The target was the crossover junction endodeoxyribonuclease RuvC, the bacterial enzyme that resolves Holliday junctions. The site was a largely helical surface with exposed hydrophobic side chains, bordered by loops and a short stretch of strand. The starting binder was an 83-residue minibinder.

Target sequence: MQNTIRIIGIDPGLRRTGWGVIETLGNSLRFVASGTVTSDGELDLASRLCQLHDGLAEVVHGYQPHEAAVEQTFVNKDATATLKLGQARGIAMLVPARAGLRVAEYAPNAVKKAVIGVGHGEKQQIHMMLKVLMPKAEFKGNDAADALAIAICHAHNRQAVTSRLAALAG

Starting binder sequence: EKKLKTLEMTEEQAKEFKERIKEVMENNEELKKLFGKFLKNLKFRKKGDLLVLEMVISDSDKEAKLFWRYLSRAHKHMFGANQ

At the outset, the binder's first helix lay against target Val132 and Pro135, and its second covered Met128, Lys131 and Val132. From the third helix, binder Tyr70, Arg73 and His77 reached the target surface around Met129 and Leu133 and the backbone near Ala114. All structures and binding effects described here were computed, and only experiments could confirm them. Each candidate was made from the best design up to that point, called the parent sequence.

## Candidate 1: Ser58Asp

Predicted affinity fell with Ser58Asp, and the starting design remained the parent sequence. Position 58 sat in the binder's third strand, where neither side chain made a lasting contact with the target. Elsewhere, binder Tyr70 gained a hydrogen bond to the backbone of target Gln125, but binder Asn27 left target Pro135 and binder Leu31 left target Lys131 and Val132. The effect was probably indirect, through a shift in how the binder sat.

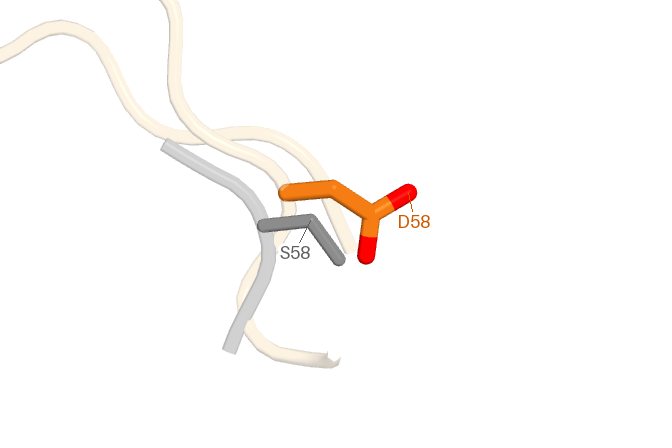
Ser58Asp, with the old side chain gray and the new one orange; target residues, blue in the close-ups, are too distant to appear here. Each close-up shows one of several predicted models, with close polar atoms joined by dashes; only those that persist from model to model count as bonds in the text.

## Candidate 2: Val24Ile

Val24Ile was computed to be favorable and entered the parent sequence. In the first helix, isoleucine rested on target Val132 and Pro135 just as valine had, and its extra carbon plausibly filled that hydrophobic spot better. Binder Glu23 also gained a salt bridge to target Lys136, while hydrogen bonds were lost between binder Arg73 and the backbone of target Lys113, and between the backbone of binder Met78 and target Asn27.

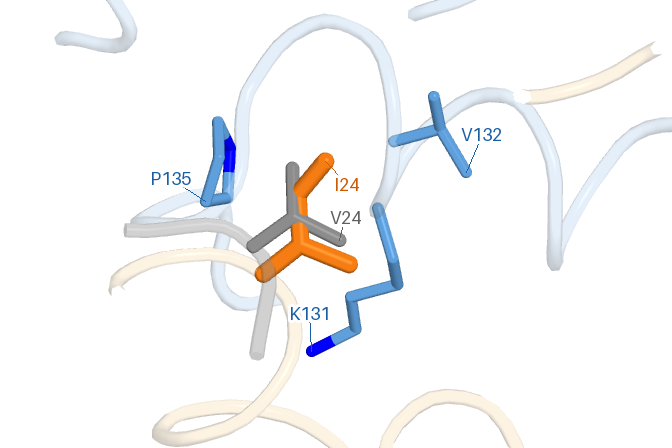
Val24Ile beside target Lys131, Val132 and Pro135.

## Candidate 3: Glu30Asn

The calculation strongly disfavored Glu30Asn. In the parent sequence, this second-helix glutamate had leaned on target Met128. The variant could not be placed reliably on the target, so there were no new contacts to interpret. Asparagine is shorter and a poorer helix former, and either property may have mattered.

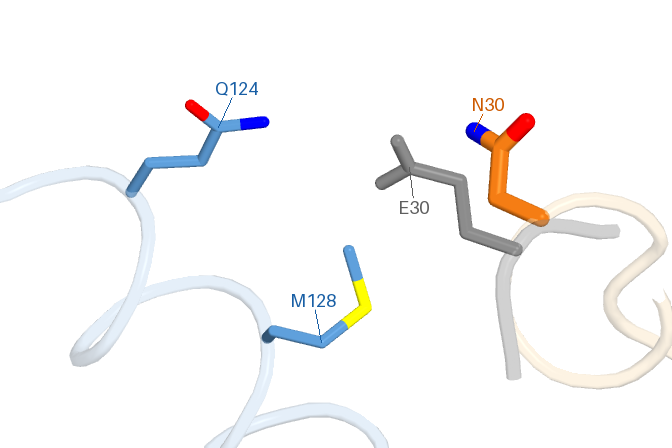
Glu30Asn laid onto the pose of the parent sequence, with target Gln124 and Met128.

## Candidate 4: Lys76Phe

With Lys76Phe, predicted affinity rose, and the substitution was carried forward alongside Ile24. The lysine, in the third helix, had no stable partner on the target, whereas the phenylalanine lay against target His156. An aromatic ring offers a histidine a broad, rigid surface, so this added contact was the likely source of the gain.

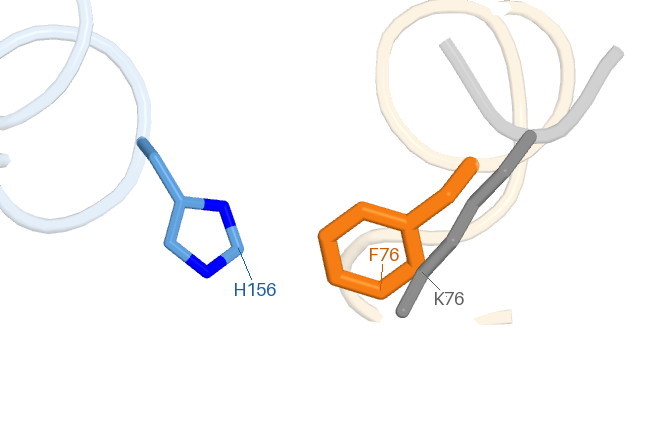
Lys76Phe with target His156.

## Candidate 5: Leu31Ala

Leu31Ala made the design less likely to bind, by the model, and was dropped. From the second helix, leucine had spanned target Met128, Lys131 and Val132, but alanine reached only Met128. Binder Leu66 picked up target Gln125, and binder Glu23 lost its salt bridge. A methyl group was presumably too small to cover this hydrophobic patch.

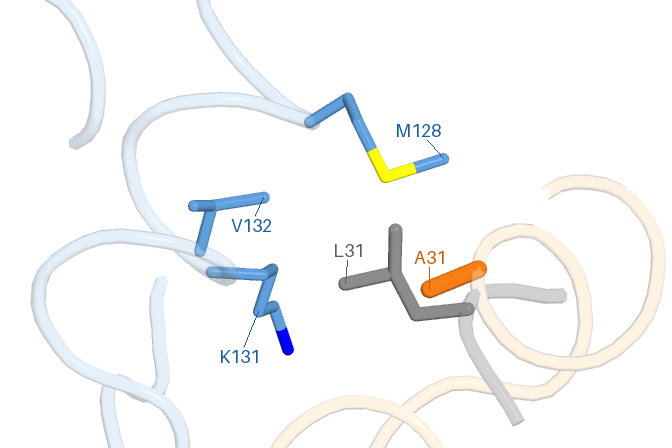
Leu31Ala with target Met128, Lys131 and Val132.

## Candidate 6: Leu31Met

Predicted affinity fell sharply with Leu31Met. Methionine kept target Met128 and Val132 but gave up Lys131, which binder Asn28 now touched. Binder Glu30 gained a hydrogen bond to target Gln124, and the salt bridge from binder Glu23 again disappeared. These modest changes did not explain so large a loss. Together with the alanine result, they suggested that leucine's branched shape mattered as well as its hydrophobicity.

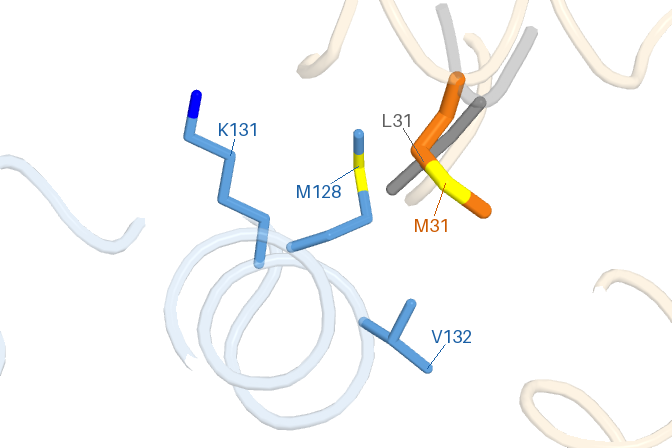
Leu31Met alongside target Met128, Lys131 and Val132.

## Candidate 7: Arg20Ala + Arg73Tyr + Met78His

Arg20Ala + Arg73Tyr + Met78His was computed to be highly unfavorable, and no dependable complex emerged. In the parent sequence, Arg20 in the first helix had hydrogen-bonded to the backbone of target Leu133 and rested on Pro135. Binder Arg73 had bonded to the backbone of target Lys113, Ala114 and Val115 while lying along Val115, Ile116, Gly117 and Met129. Binder Met78 had only grazed target Asn27. Losing both arginines was a plausible cause, but the effects could not be separated.

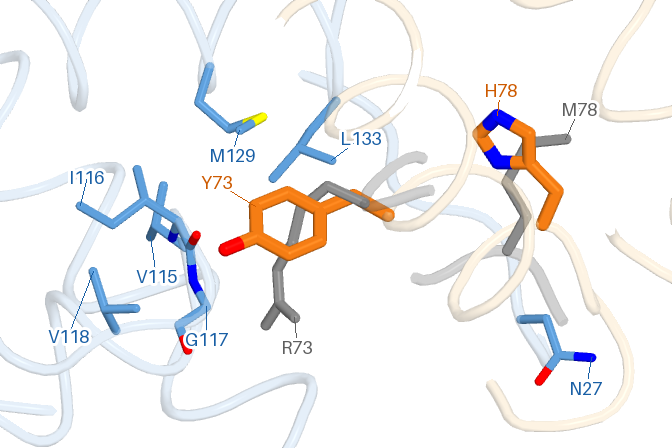
Arg73Tyr and Met78His superimposed on the pose of the parent sequence, with target residues including Asn27, Ile116, Met129 and Leu133.

## Candidate 8: Glu23Asp + Arg73Lys + Met78His

By the model, Glu23Asp + Arg73Lys + Met78His was far less likely to bind, and its position on the target was uncertain. The substitutions at 23 and 73 preserved charge, but shortened the acid facing target Lys136 and removed the guanidinium group that had bonded to the target backbone. Keeping the charges was evidently insufficient, although this candidate alone could not show which change did the damage.

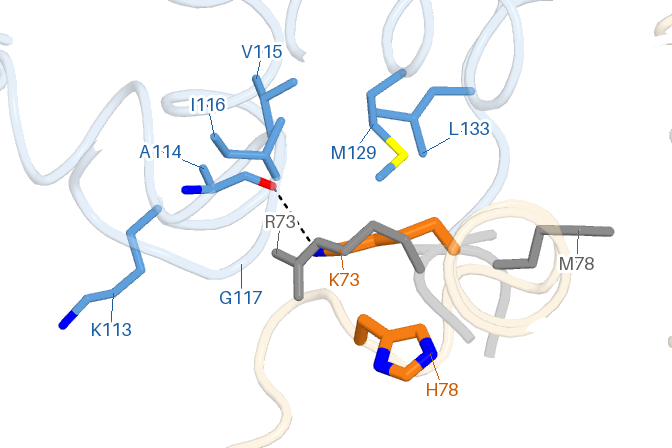
Arg73Lys and Met78His with target Lys113 through Gly117, Met129 and Leu133.

## Candidate 9: Ile24Trp + His77Leu + Ala81Tyr

Ile24Trp + His77Leu + Ala81Tyr was heavily disfavored by the calculation, which found no convincing bound arrangement. Tryptophan may have been too bulky for the place isoleucine occupied against target Val132 and Pro135. Binder His77 had touched target Leu133 and hydrogen-bonded to the Ala114 backbone, a bond that a leucine side chain cannot make. Binder Ala81, in a loop, had no regular target contact. No single substitution could be blamed.

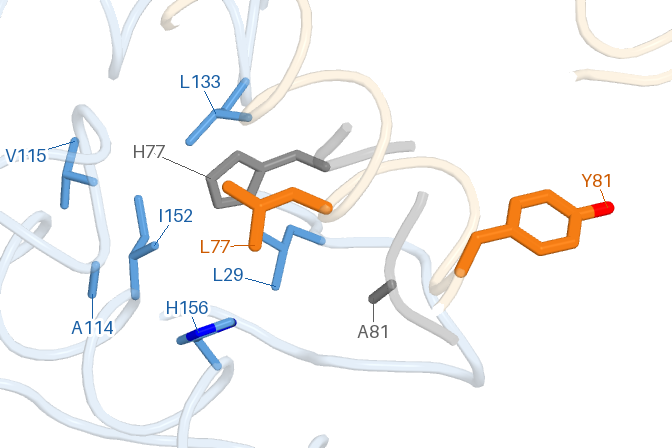
His77Leu and Ala81Tyr with target residues including Leu29, Ala114, Leu133 and His156.

## Candidate 10: Ile24Thr + Glu30Ser + Ala74Val

A steep fall in predicted affinity followed Ile24Thr + Glu30Ser + Ala74Val, leaving no trustworthy structure of the complex. Threonine put a hydroxyl where isoleucine had met target Val132 and Pro135, and serine shortened the side chain that had reached target Met128. Valine added a branch in the third helix, where alanine had just brushed target Val132 and Leu133. Any of these could have contributed.

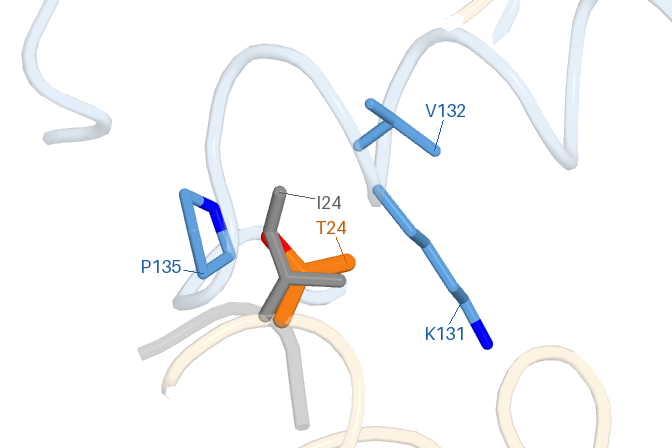
Ile24Thr near target Lys131, Val132 and Pro135.

## Candidate 11: Glu30Gln

Glu30Gln left predicted affinity essentially unchanged, so the parent sequence kept glutamate. Glutamine lay against target Met128 as glutamate had. Since the equally neutral but shorter asparagine had fared so badly, length or helix preference seemed to matter more here than charge.

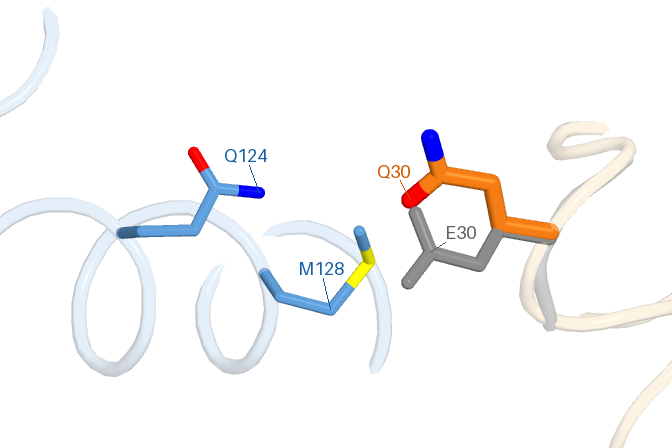
Glu30Gln with target Gln124 and Met128.

## Candidate 12: Arg20Lys

Arg20Lys was computed to be unfavorable and was not retained. Lysine preserved both the hydrogen bond to the backbone of target Leu133 and the contact with Pro135, so the contacts did not account for the result. Arginine's flat guanidinium may simply have fitted that surface better.

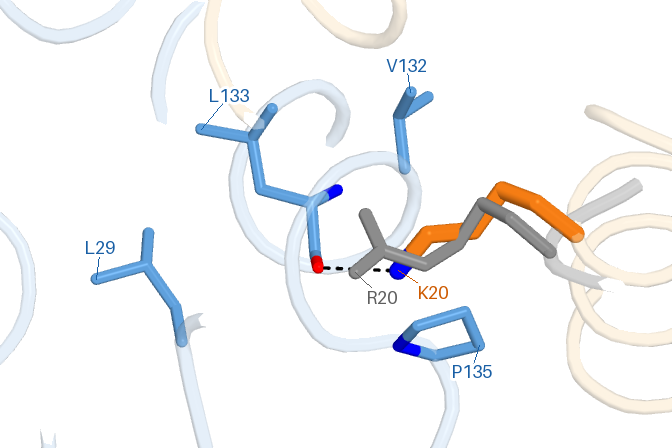
Arg20Lys with target Leu29, Val132, Leu133 and Pro135.

## Candidate 13: Glu23Phe + Arg69Leu + Phe76Tyr

Glu23Phe + Arg69Leu + Phe76Tyr made binding much less likely, by the model. Binder Phe23 touched target Pro135 and Lys136 but could form no salt bridge. In the third helix, Leu69 settled on target Met129, where arginine had skimmed Ile116, Val118, Gln125 and Met129. Binder Tyr76 stayed on target His156 and added a hydrogen bond to it, while binder Ile24 lost target Pro135. Disturbed packing along the first helix may have outweighed the additions, but no substitution was isolated.

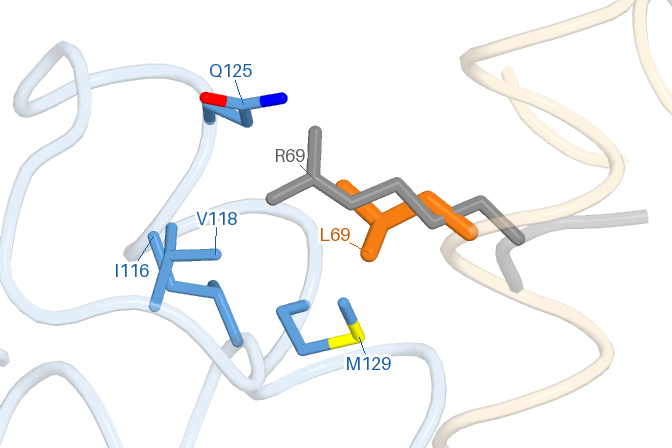
Arg69Leu with target Ile116, Val118, Gln125 and Met129.

## Candidate 14: Arg73Lys

On its own, Arg73Lys was strongly disfavored by the calculation, and the binder had no well-defined placement. This substitution was therefore enough to explain candidate 8. Lysine probably brought a charge close to target Ile116 and Met129 without reproducing arginine's spread of hydrogen bonds to the nearby backbone.

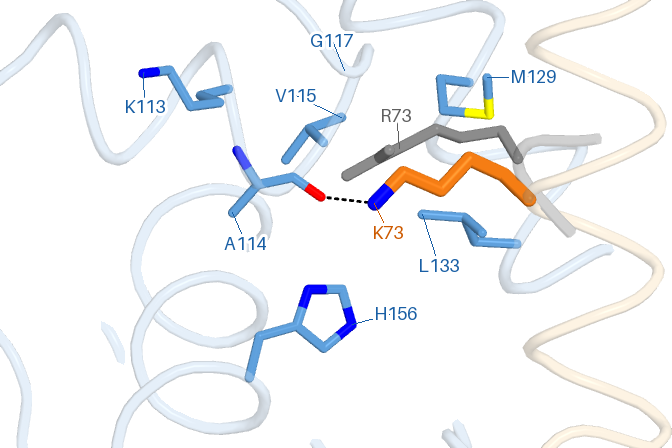
Arg73Lys with target residues including Lys113, Ala114, Val115, Gly117 and Met129.

## Candidate 15: Glu23Asp

Glu23Asp was computed to be about neutral, and the parent sequence stood. Aspartate kept the contact with target Pro135 but lost the salt bridge to Lys136. That bridge thus appeared to be worth little, as is common for ion pairs exposed to water.

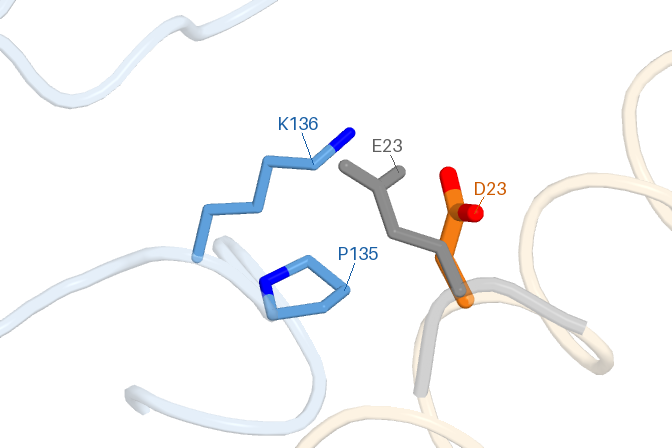
Glu23Asp beside target Pro135 and Lys136.

## Candidate 16: Tyr70Val

Predicted affinity fell a long way with Tyr70Val. The tyrosine had stretched from the third helix across target Met128, Met129 and Val132, and valine no longer reached Met128. Binder Glu30 also came away from that methionine, and binder Glu23 lost its salt bridge. The likeliest reading was that a large ring covered the middle of the site as a short, branched side chain could not.

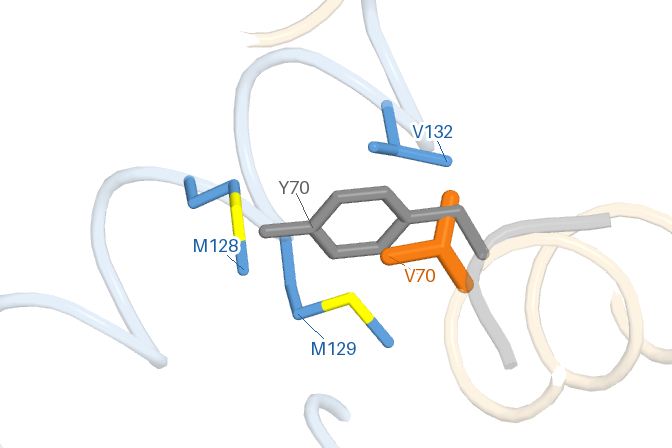
Tyr70Val with target Met128, Met129 and Val132.

## Candidate 17: Asn28Ser + Leu34Phe + Arg73Met

Asn28Ser + Leu34Phe + Arg73Met was favored by the calculation and became the parent sequence. In a binder loop, Ser28 gave up asparagine's glancing contacts with target Met128 and Lys131. In the second helix, Phe34 reached target Met128, where leucine had made no consistent contact. Binder Met73 kept only target Met129, shedding arginine's backbone hydrogen bonds, and binder His77 lost its bond to target Ala114.

Meanwhile, binder Glu30 gained a hydrogen bond to target Gln124, and binder Phe35 and Leu66 met target Val132 and Gln125, respectively. Broader hydrophobic packing seemed to compensate for the lost bonds, and methionine, unlike lysine, had no charge to satisfy. The gain could be credited only to the combination.

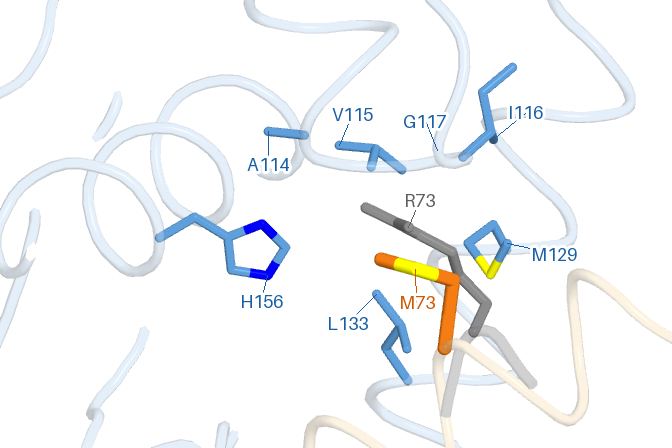
Arg73Met with target Ala114 through Gly117, Met129, Leu133 and His156.

## The resulting design

The best design was candidate 17, carrying Val24Ile + Asn28Ser + Leu34Phe + Arg73Met + Lys76Phe. By the model it was far more likely to bind than the starting design, and its interface was predicted with confidence.

Final binder sequence: EKKLKTLEMTEEQAKEFKERIKEIMENSEELKKFFGKFLKNLKFRKKGDLLVLEMVISDSDKEAKLFWRYLSMAHFHMFGANQ

Some peripheral contacts differed in the final complex. Binder Phe76 lay against target Asn27, binder His77 engaged target Asn27, Leu29, Leu133 and His156, and binder Arg69 hydrogen-bonded to the backbone of target Ile116.

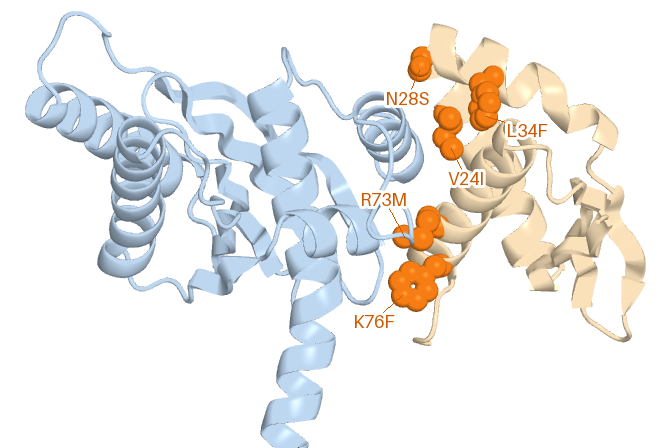
The whole final complex, with the target pale blue, the binder pale orange and the side chains that differ from the start as orange spheres.

## What this target wanted

The predictions favored close hydrophobic coverage of target Met128, Met129, Val132 and Pro135. On the binder, that meant isoleucine at 24, leucine at 31 and a large ring at 70, with phenylalanine at 76 extending the edge. Arginine was preferred to lysine at 20, position 30 accepted glutamate or glutamine, and either acid served at 23. Position 73 worked as an arginine bonded to the target backbone, or as a methionine accompanied by Phe34 and Ser28.

The predictions argued against shrinking binder positions 30, 31 or 70, and against aspartate at 58, even though it lay away from the interface. They also warned against trusting conservative substitutions: Leu31Met and Arg73Lys each kept the general chemistry of the side chain, yet both sharply lowered predicted affinity.